# Minibinder design review: a Butyrivibrio XRE-family regulator

The target is a transcriptional regulator with an XRE-family HTH domain, from unclassified Butyrivibrio.

Target sequence: MNITEEIGNRVRFYRKEKNLSQEELALQSDLHPSYIGQLERGVKTPSVNTIYKITKTLDISMSDFMKNIETIDTAEDSYAMKSYLLIEQETAHDQRAIFEIVEKILSMRPKKPNQ

Starting binder: MSAEERKRVIAEINKDLITAIRWLEALLKDPDADPEDVREAIEDLPEMRRSNRRRIRELRREAAAQ

Structure prediction before any mutation:
Amino acid sequence: MNITEEIGNRVRFYRKEKNLSQEELALQSDLHPSYIGQLERGVKTPSVNTIYKITKTLDISMSDFMKNIETIDTAEDSYAMKSYLLIEQETAHDQRAIFEIVEKILSMRPKKPNQ
Amino acid sequence: MSAEERKRVIAEINKDLITAIRWLEALLKDPDADPEDVREAIEDLPEMRRSNRRRIRELRREAAAQ
């Protein structure tokens, strides 16, 4: 089952938990009812904003909605992702300063073979 | 809202951003993903990031005002 189909199955599951019709979910999420049907059948891959709208209507966080999807949900955040979250909270000026430090550190390392 | 509840909400907001980034990574690796859907997802991320930063700022402001 691909990720689009798995997302669609989860939309259907949580919608039914909330006792909402496809039409009710669409209207409450500011989406067209036919779009919800397409999502649930795995015909349309939702954007980030669309998933966010749907999960807000379903009263579930985006992270909980995606839980146990192997390609998305990981038990441990990588240091790359942890670093992103730390940097993301800084000003653009400080982000540039941090980037320059990282770039300098990486340039001091031996060049890796082509992979 | 309690201090502990505020911390939990901020953690959830940050975790949602990580989830969105991982969703985009999965779409980029999926050969069956519709290119239009991938492009839309990429274009949505900056606005989600900005919205999340505003929400966290407001929550921190409310803590300082108490």
């Amino acid at each position: 089952m691909n990720i689009t189909e798995e997302i669609g199955n989860r939309v259907r599951f949580y919608r039914k938990e909330k006792n909402l019709s496809q039409e009710e979910l669409a209207l409450q999420s500011d989406l067209h009812p036919s779009y919800i049907g397409q999502l649930e059948r795995g015909v349309k891959t939702p954007s980030v904003n669309t998933i966010y709208k749907i999960t807000k209507t379903l009263d579930i966080s985006m992270s909980d909605f995606m839980k146990n999807i192997e390609t998305i949900d990981t038990a441990e955040d990588s240091y790359a992702m942890k670093s992103y979250l730390l940097i993301e909270q800084e000003t653009a000026h400080d982000q540039r300063a941090i980037f320059e430090i990282v770039e300098k550190i990486l340039s001091m390392r031996p060049k890796k073979p082509n992979q | 809202m309690s201090a502990e509840e505020r911390k939990r909400v901020i953690a959830e907001i940050n975790k949602d951003l990580i989830t969105a980034i991982r969703w985009l990574e999965a779409l980029l690796k999926d050969p069956d993903a519709d290119p239009e859907d991938v492009r839309e997802a990429i274009e949505d991320l900056p606005e989600m990031r900005r919205s999340n930063r505003r929400r966290i700022r407001e929550l921190r402001r409310e803590a300082a005002a108490q």

Every structure and effect on binding described here comes from computation, not experiment.

## The two binder helices

The first variant is R60→L, in helix 2. The starting binder cannot be placed reliably on the target, so R60 has no known partner. Predicted binding is steady. The leucine version cannot be placed either, and the start remains the running best.

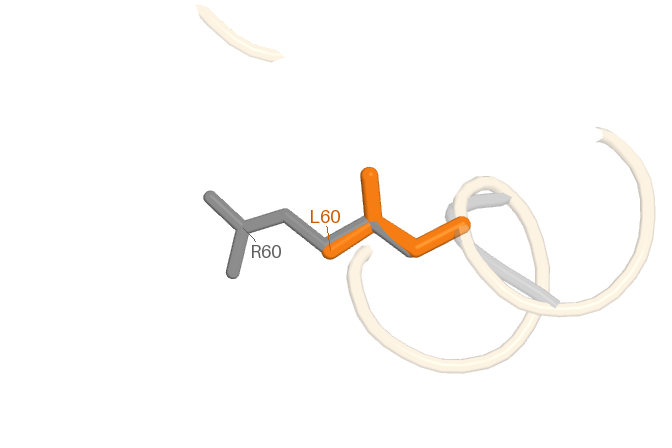
R60→L, with the old binder laid onto the new pose and no target residue near enough to draw; close-ups show old side chains gray, new ones orange and target residues blue. Only one of the repeated predictions is pictured each time, with dashes for its possible hydrogen bonds; a bond that most other predictions lack is treated as absent in the text.

Next comes W23→Y/D44→S, one swap in each helix, again with no known contacts to lose. Predicted binding improves, and both swaps are carried forward. A defined pose emerges: Y23 nestles among target I3, I7, I51, M66 and I72 and hydrogen-bonds to the P46 backbone, while S44 bonds to the target's V48 backbone. Tyrosine seems suited to a greasy pocket with a polar edge, though this variant cannot separate the two swaps.

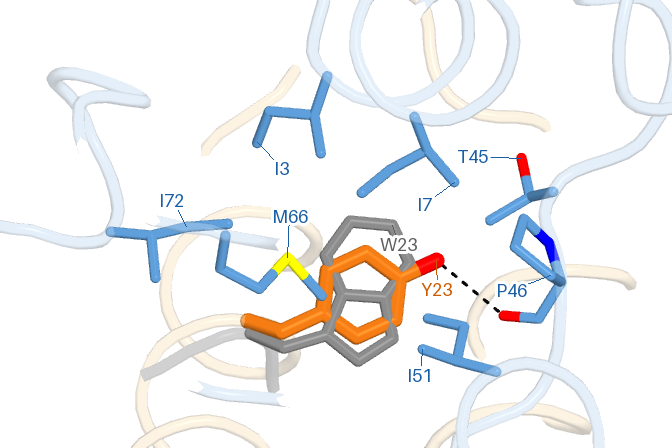
W23→Y among target I3, I7, P46, I51, M66 and I72.

R55→K alters a helix 2 arginine that hydrogen-bonds to target Y52 and lies near the like charge of target K56. No effect on affinity is expected, and R55 stays. Lysine keeps both the bond to Y52 and the positive charge, which probably explains the tie.

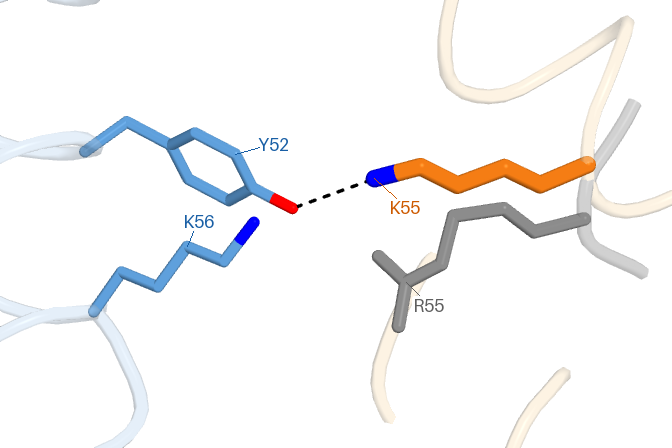
R55→K beside target Y52 and K56.

## Around target A75, M81 and M62

In R22→F/I56→A, the arginine bonds to the target's A75 backbone and the isoleucine rests against target Q89. This variant should come out behind the running best. F22 leans on target D73 and T74, and A56 makes no lasting contact. Binder N14 also loses target L85, and binder R49 its salt bridge to target E88. The lost polar links and lost packing could each contribute.

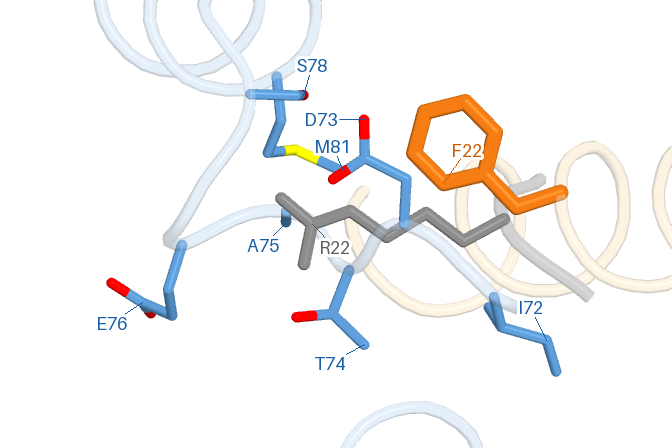
R22→F near target D73, T74, A75 and M81.

D16→S/I18→V shortens two helix 1 side chains. D16 touches target M62 and bonds to the backbone of M62 and S63, while I18 lies against target M81 and L85. Predicted binding is far lower, and no reliable pose remains. Serine may be a poor stand-in for a carboxylate at those backbone groups, and valine may underfill its patch.

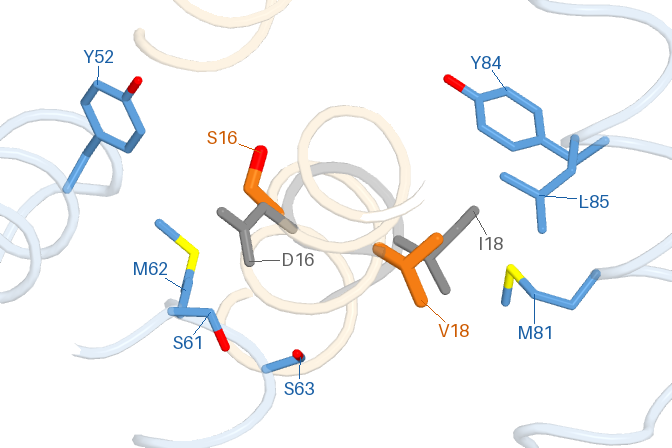
D16→S/I18→V laid onto the earlier pose, with target M62, S63, M81 and L85.

A20→L/R22→Y replaces an alanine touching target V48 and, again, the arginine bonded to A75. Modelled binding deteriorates. L20 reaches target V48 and M62, Y22 meets target D73, T74 and M81, and binder M48 shifts from target M62 to Y52. Leucine may crowd its neighbor. Both aromatics tried at 22 also forfeit the backbone bond, although neither is tested alone.

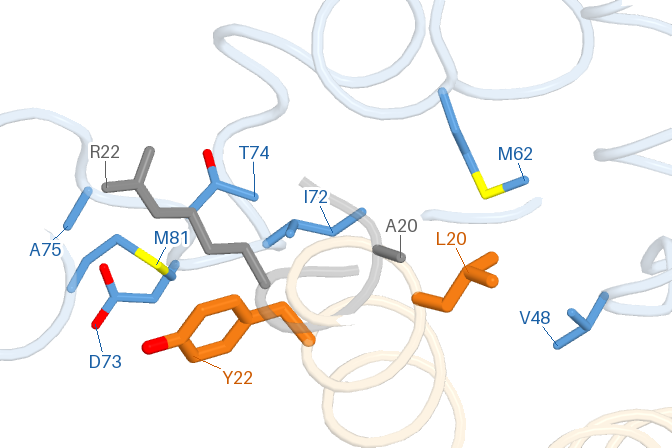
A20→L/R22→Y with target V48, M62, D73, T74 and M81.

## Around target I3, P46 and S63

Y23→W restores the original residue in place of the tyrosine that sits in the target's I3/I7/I51/M66/I72 pocket and bonds to P46. The predicted effect on affinity is strongly detrimental. The binder can no longer be placed with confidence, even with S44 present, so the pose depends on position 23. The larger indole probably fits poorly and cannot reproduce the hydroxyl's bond.

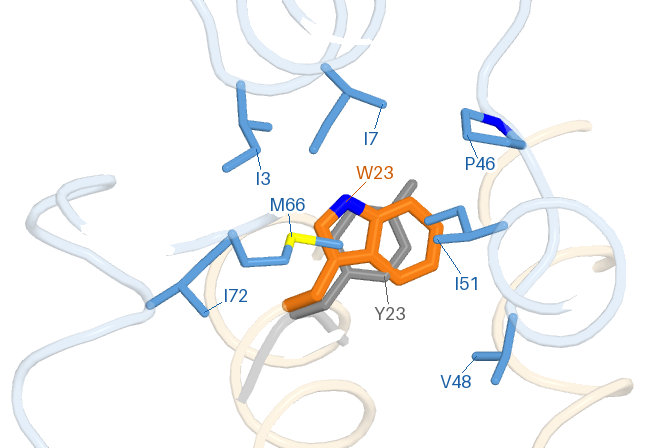
Y23→W with target I3, I7, P46, I51, M66 and I72.

D37→A/A41→N changes helix 2. D37 forms a salt bridge with target K44, touches T45 and bonds to its backbone; A41 only grazes target P46, S47 and V48. This variant should finish level with the running best, and it is not kept. A37 still touches T45, while N41 meets S47 and bonds to the P46 and V48 backbones. Binder S44 and L24 lose their links to target V48, so gains and losses plausibly cancel.

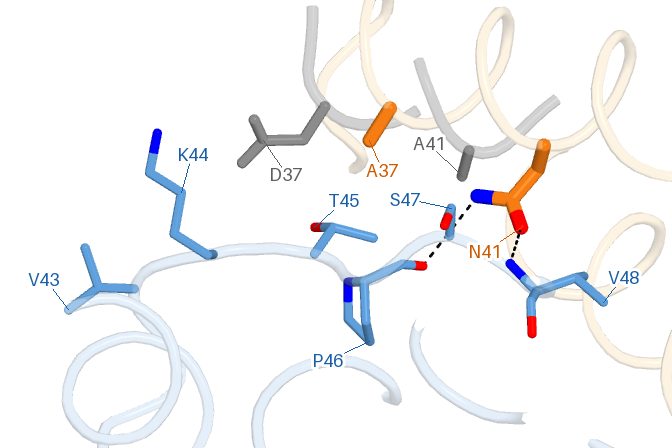
D37→A/A41→N along target K44, T45, P46, S47 and V48.

E12→M/D16→Y replaces a glutamate lying against target S61 and the aspartate bonded to the M62 and S63 backbone. Computed binding is much lower, with no dependable pose. Both variants that remove D16 collapse this way, suggesting that the site needs a compact carboxylate, though each carries a second swap.

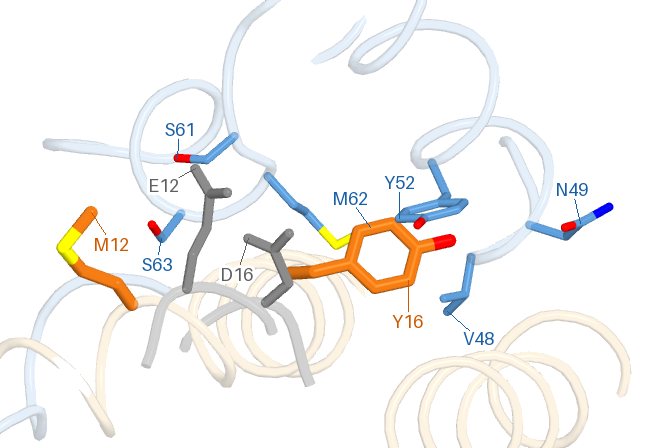
E12→M/D16→Y laid onto the earlier pose, with target S61, M62 and S63.

Y23→F removes only the hydroxyl from the pocket tyrosine, its link to target P46. Predicted binding weakens. The ring keeps its hydrophobic partners and adds target V48, and binder R60 gains a bond to target Q89, but the P46 bond is gone. Taken with the tryptophan result, this suggests that ring size sustains the pose and the hydroxyl strengthens it.

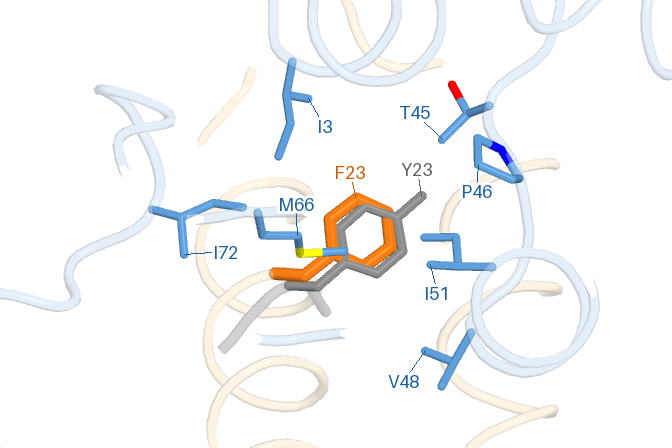
Y23→F among target I3, P46, V48, I51, M66 and I72.

S44→A also deletes a hydroxyl, from the serine bonded to the target's V48 backbone. The expected effect on affinity is detrimental. Alanine merely rests against target N49. The lost bond is the likely cause, especially as the earlier variant that lost it without penalty had N41 bonding to the same residue.

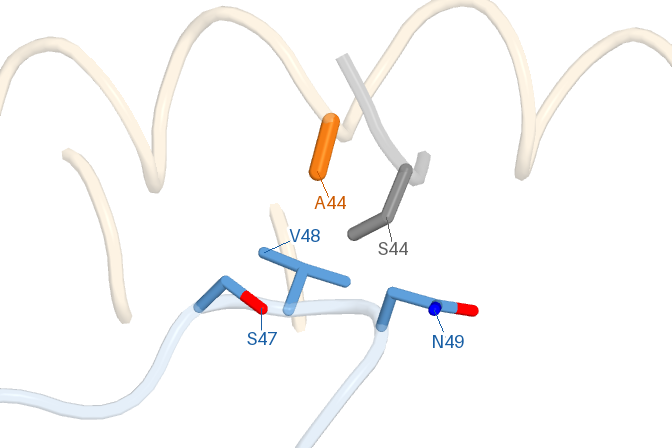
S44→A beside target S47, V48 and N49.

## Helix 1 beside target M66 and L85

In E12→Q/T19→A, the glutamate touches target S61 and the threonine sits against target M62, S63 and M66. This variant should come out ahead of the running best, and both swaps are adopted. Q12 hydrogen-bonds to S63, binder D16 gains a further bond to S63, and A19 keeps all the threonine's partners. Alanine may let the helix settle closer, and glutamine removes a negative charge near D16, but their shares are unresolved.

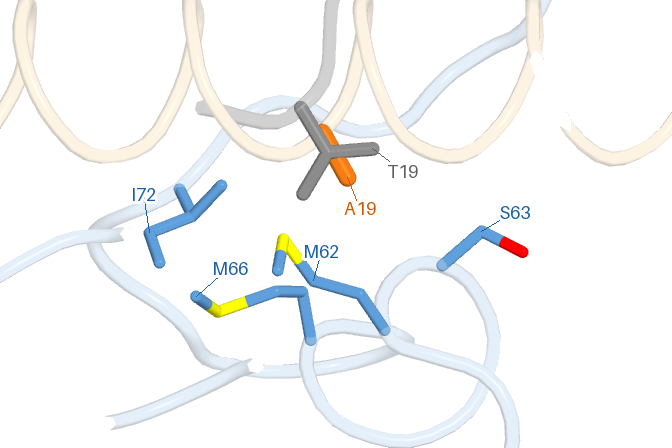
T19→A against target M62, S63, M66 and I72.

K15→H/L17→Y alters two marginal contacts: K15 brushes target S63, and L17 brushes target Y84 and L85. Predicted binding is lower. H15 meets L85, but Y17 finds no consistent partner. Binder I18 gains Y84, while binder N14 loses L85 and I21 loses Y84. The rings may disturb how helix 1 lies on this patch.

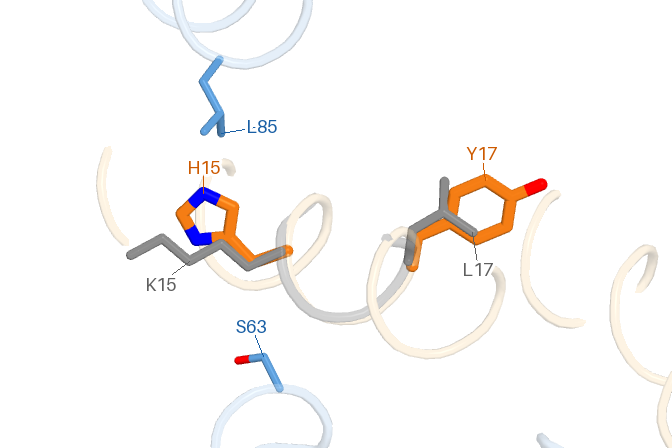
K15→H/L17→Y, with the old binder laid onto the new pose, near target S63 and L85.

## The binder's turn, facing target I3 and T45

L27→V trims a residue near the end of helix 1 that contacts target I3 and T45. Modelled binding improves, making this the running best. Valine retains both partners, and binder A26 now reaches I3. The shorter side chain probably allows a closer approach.

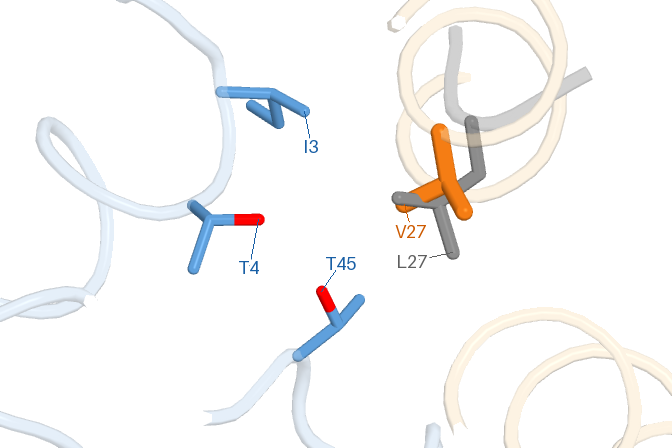
L27→V with target I3, T4 and T45.

D30→L/D37→L replaces the loop aspartate touching target N2 and I3 and the helix 2 aspartate bonded to the T45 backbone. The predicted effect on affinity is unfavorable. L30 keeps only I3, and L37 spreads over target T45, P46 and S47. Binder Y23 gains target V48, but binder A20 and S44 lose it. The added hydrophobic contact apparently cannot repay the backbone bonds lost at 37 and 44.

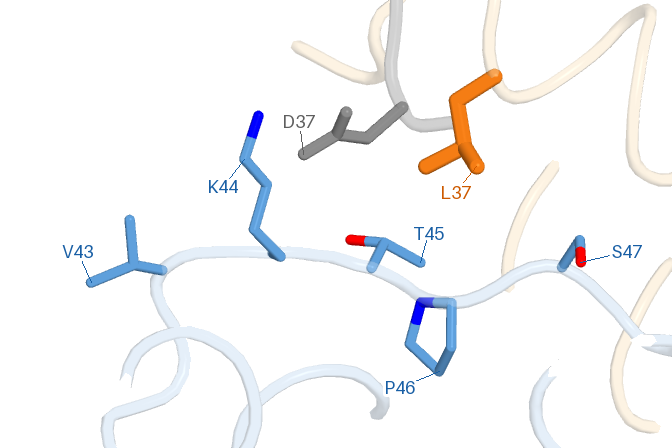
D37→L along target K44, T45, P46 and S47.

## Target Y52 and the interface margins

M48→Y changes a helix 2 methionine resting on target M62. This variant should finish ahead of the running best, and it is carried forward. Y48 spans target V48, Y52 and M62, while binder R22 regains its bond to the A75 backbone and R60 bonds to target Q89. The broad, rigid ring likely covers this hydrophobic surface better than methionine does.

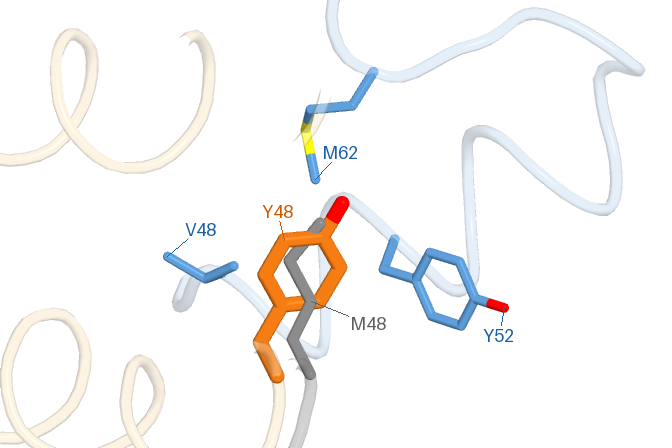
M48→Y against target V48, Y52 and M62.

In N14→Q/K29→R, the asparagine skims target L85 and Q89, and the lysine has no regular partner. Predicted binding holds steady, so neither swap is kept. Q14 lies against L85, R29 bonds to the target's T71 backbone, and binder V27 firms up its contact with I3, while binder R49 slips off target E88. The new contacts may be too exposed to add much.

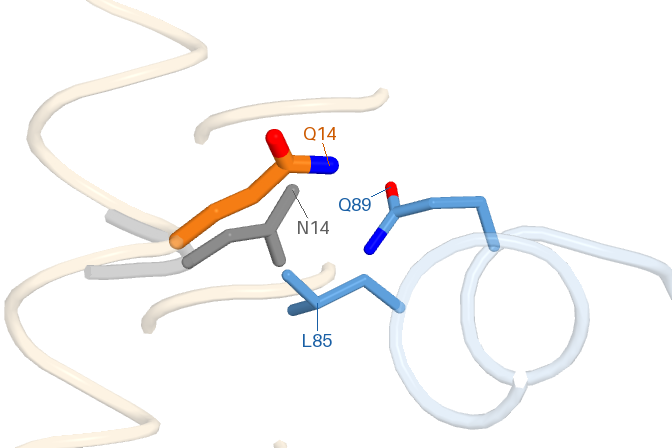
N14→Q near target L85 and Q89.

K29→M/R55→Y replaces two positive residues, neither holding a persistent target contact in the running best. Computed binding deteriorates, and the variant is dropped. Neither replacement engages the target, and binder R22 gains a contact with target E76. The contacts do not explain the decline.

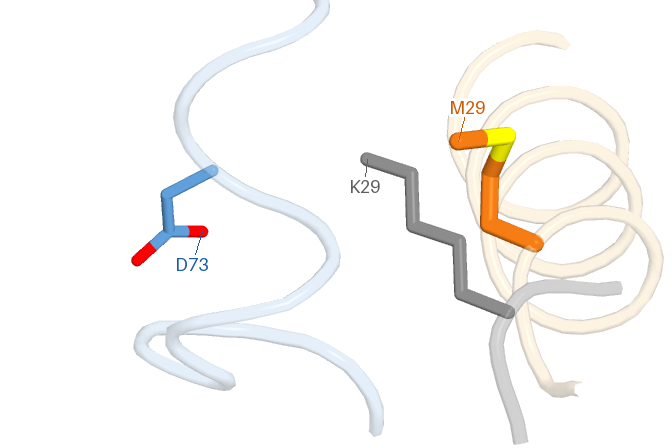
K29→M near target D73.

## What this target wants

The best design overall carries E12→Q/T19→A/W23→Y/L27→V/D44→S/M48→Y. It is predicted to bind far better than the start, with a confidently modelled interface.

Final binder: MSAEERKRVIAQINKDLIAAIRYLEAVLKDPDADPEDVREAIESLPEYRRSNRRRIRELRREAAAQ

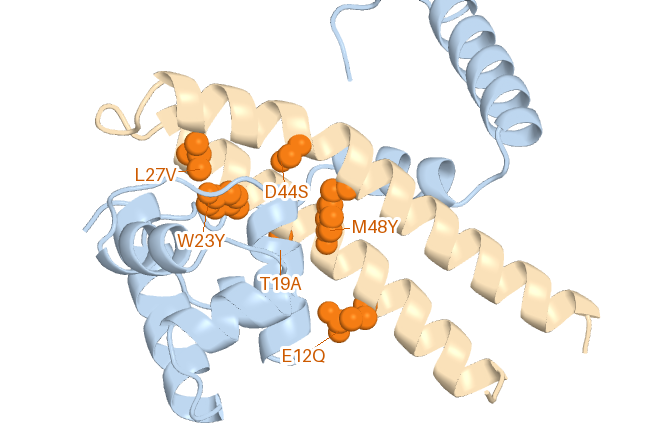
The final complex, with the target pale blue, the binder pale orange and side chains that differ from the start as orange spheres.

Above all, the predictions favor tyrosine at binder position 23, with its ring in the target's hydrophobic pocket around I3, I7, I51 and M66 and its hydroxyl at the P46 backbone. They favor a second tyrosine at 48, across target V48, Y52 and M62, and a compact valine at 27, by target T45.

Around these, the modelled interface relies on polar side chains that meet the target's backbone: binder S44 at V48 and, on evidence from paired swaps, D16 at M62 and S63 and R22 at A75. Binder Q12 and A19 are favored as a pair near target S63. Binder L17, I18 and I21 cover target Y84, L85 and M81, while binder R49, R53 and R60 make polar links around target Y84, E88 and Q89.

The predictions argue against tryptophan or phenylalanine at 23 and alanine at 44. More tentatively, they disfavor replacing D16, adding bulk at 15, 17 or 20, and trading backbone hydrogen bonds for hydrophobic contact at 22 or 37.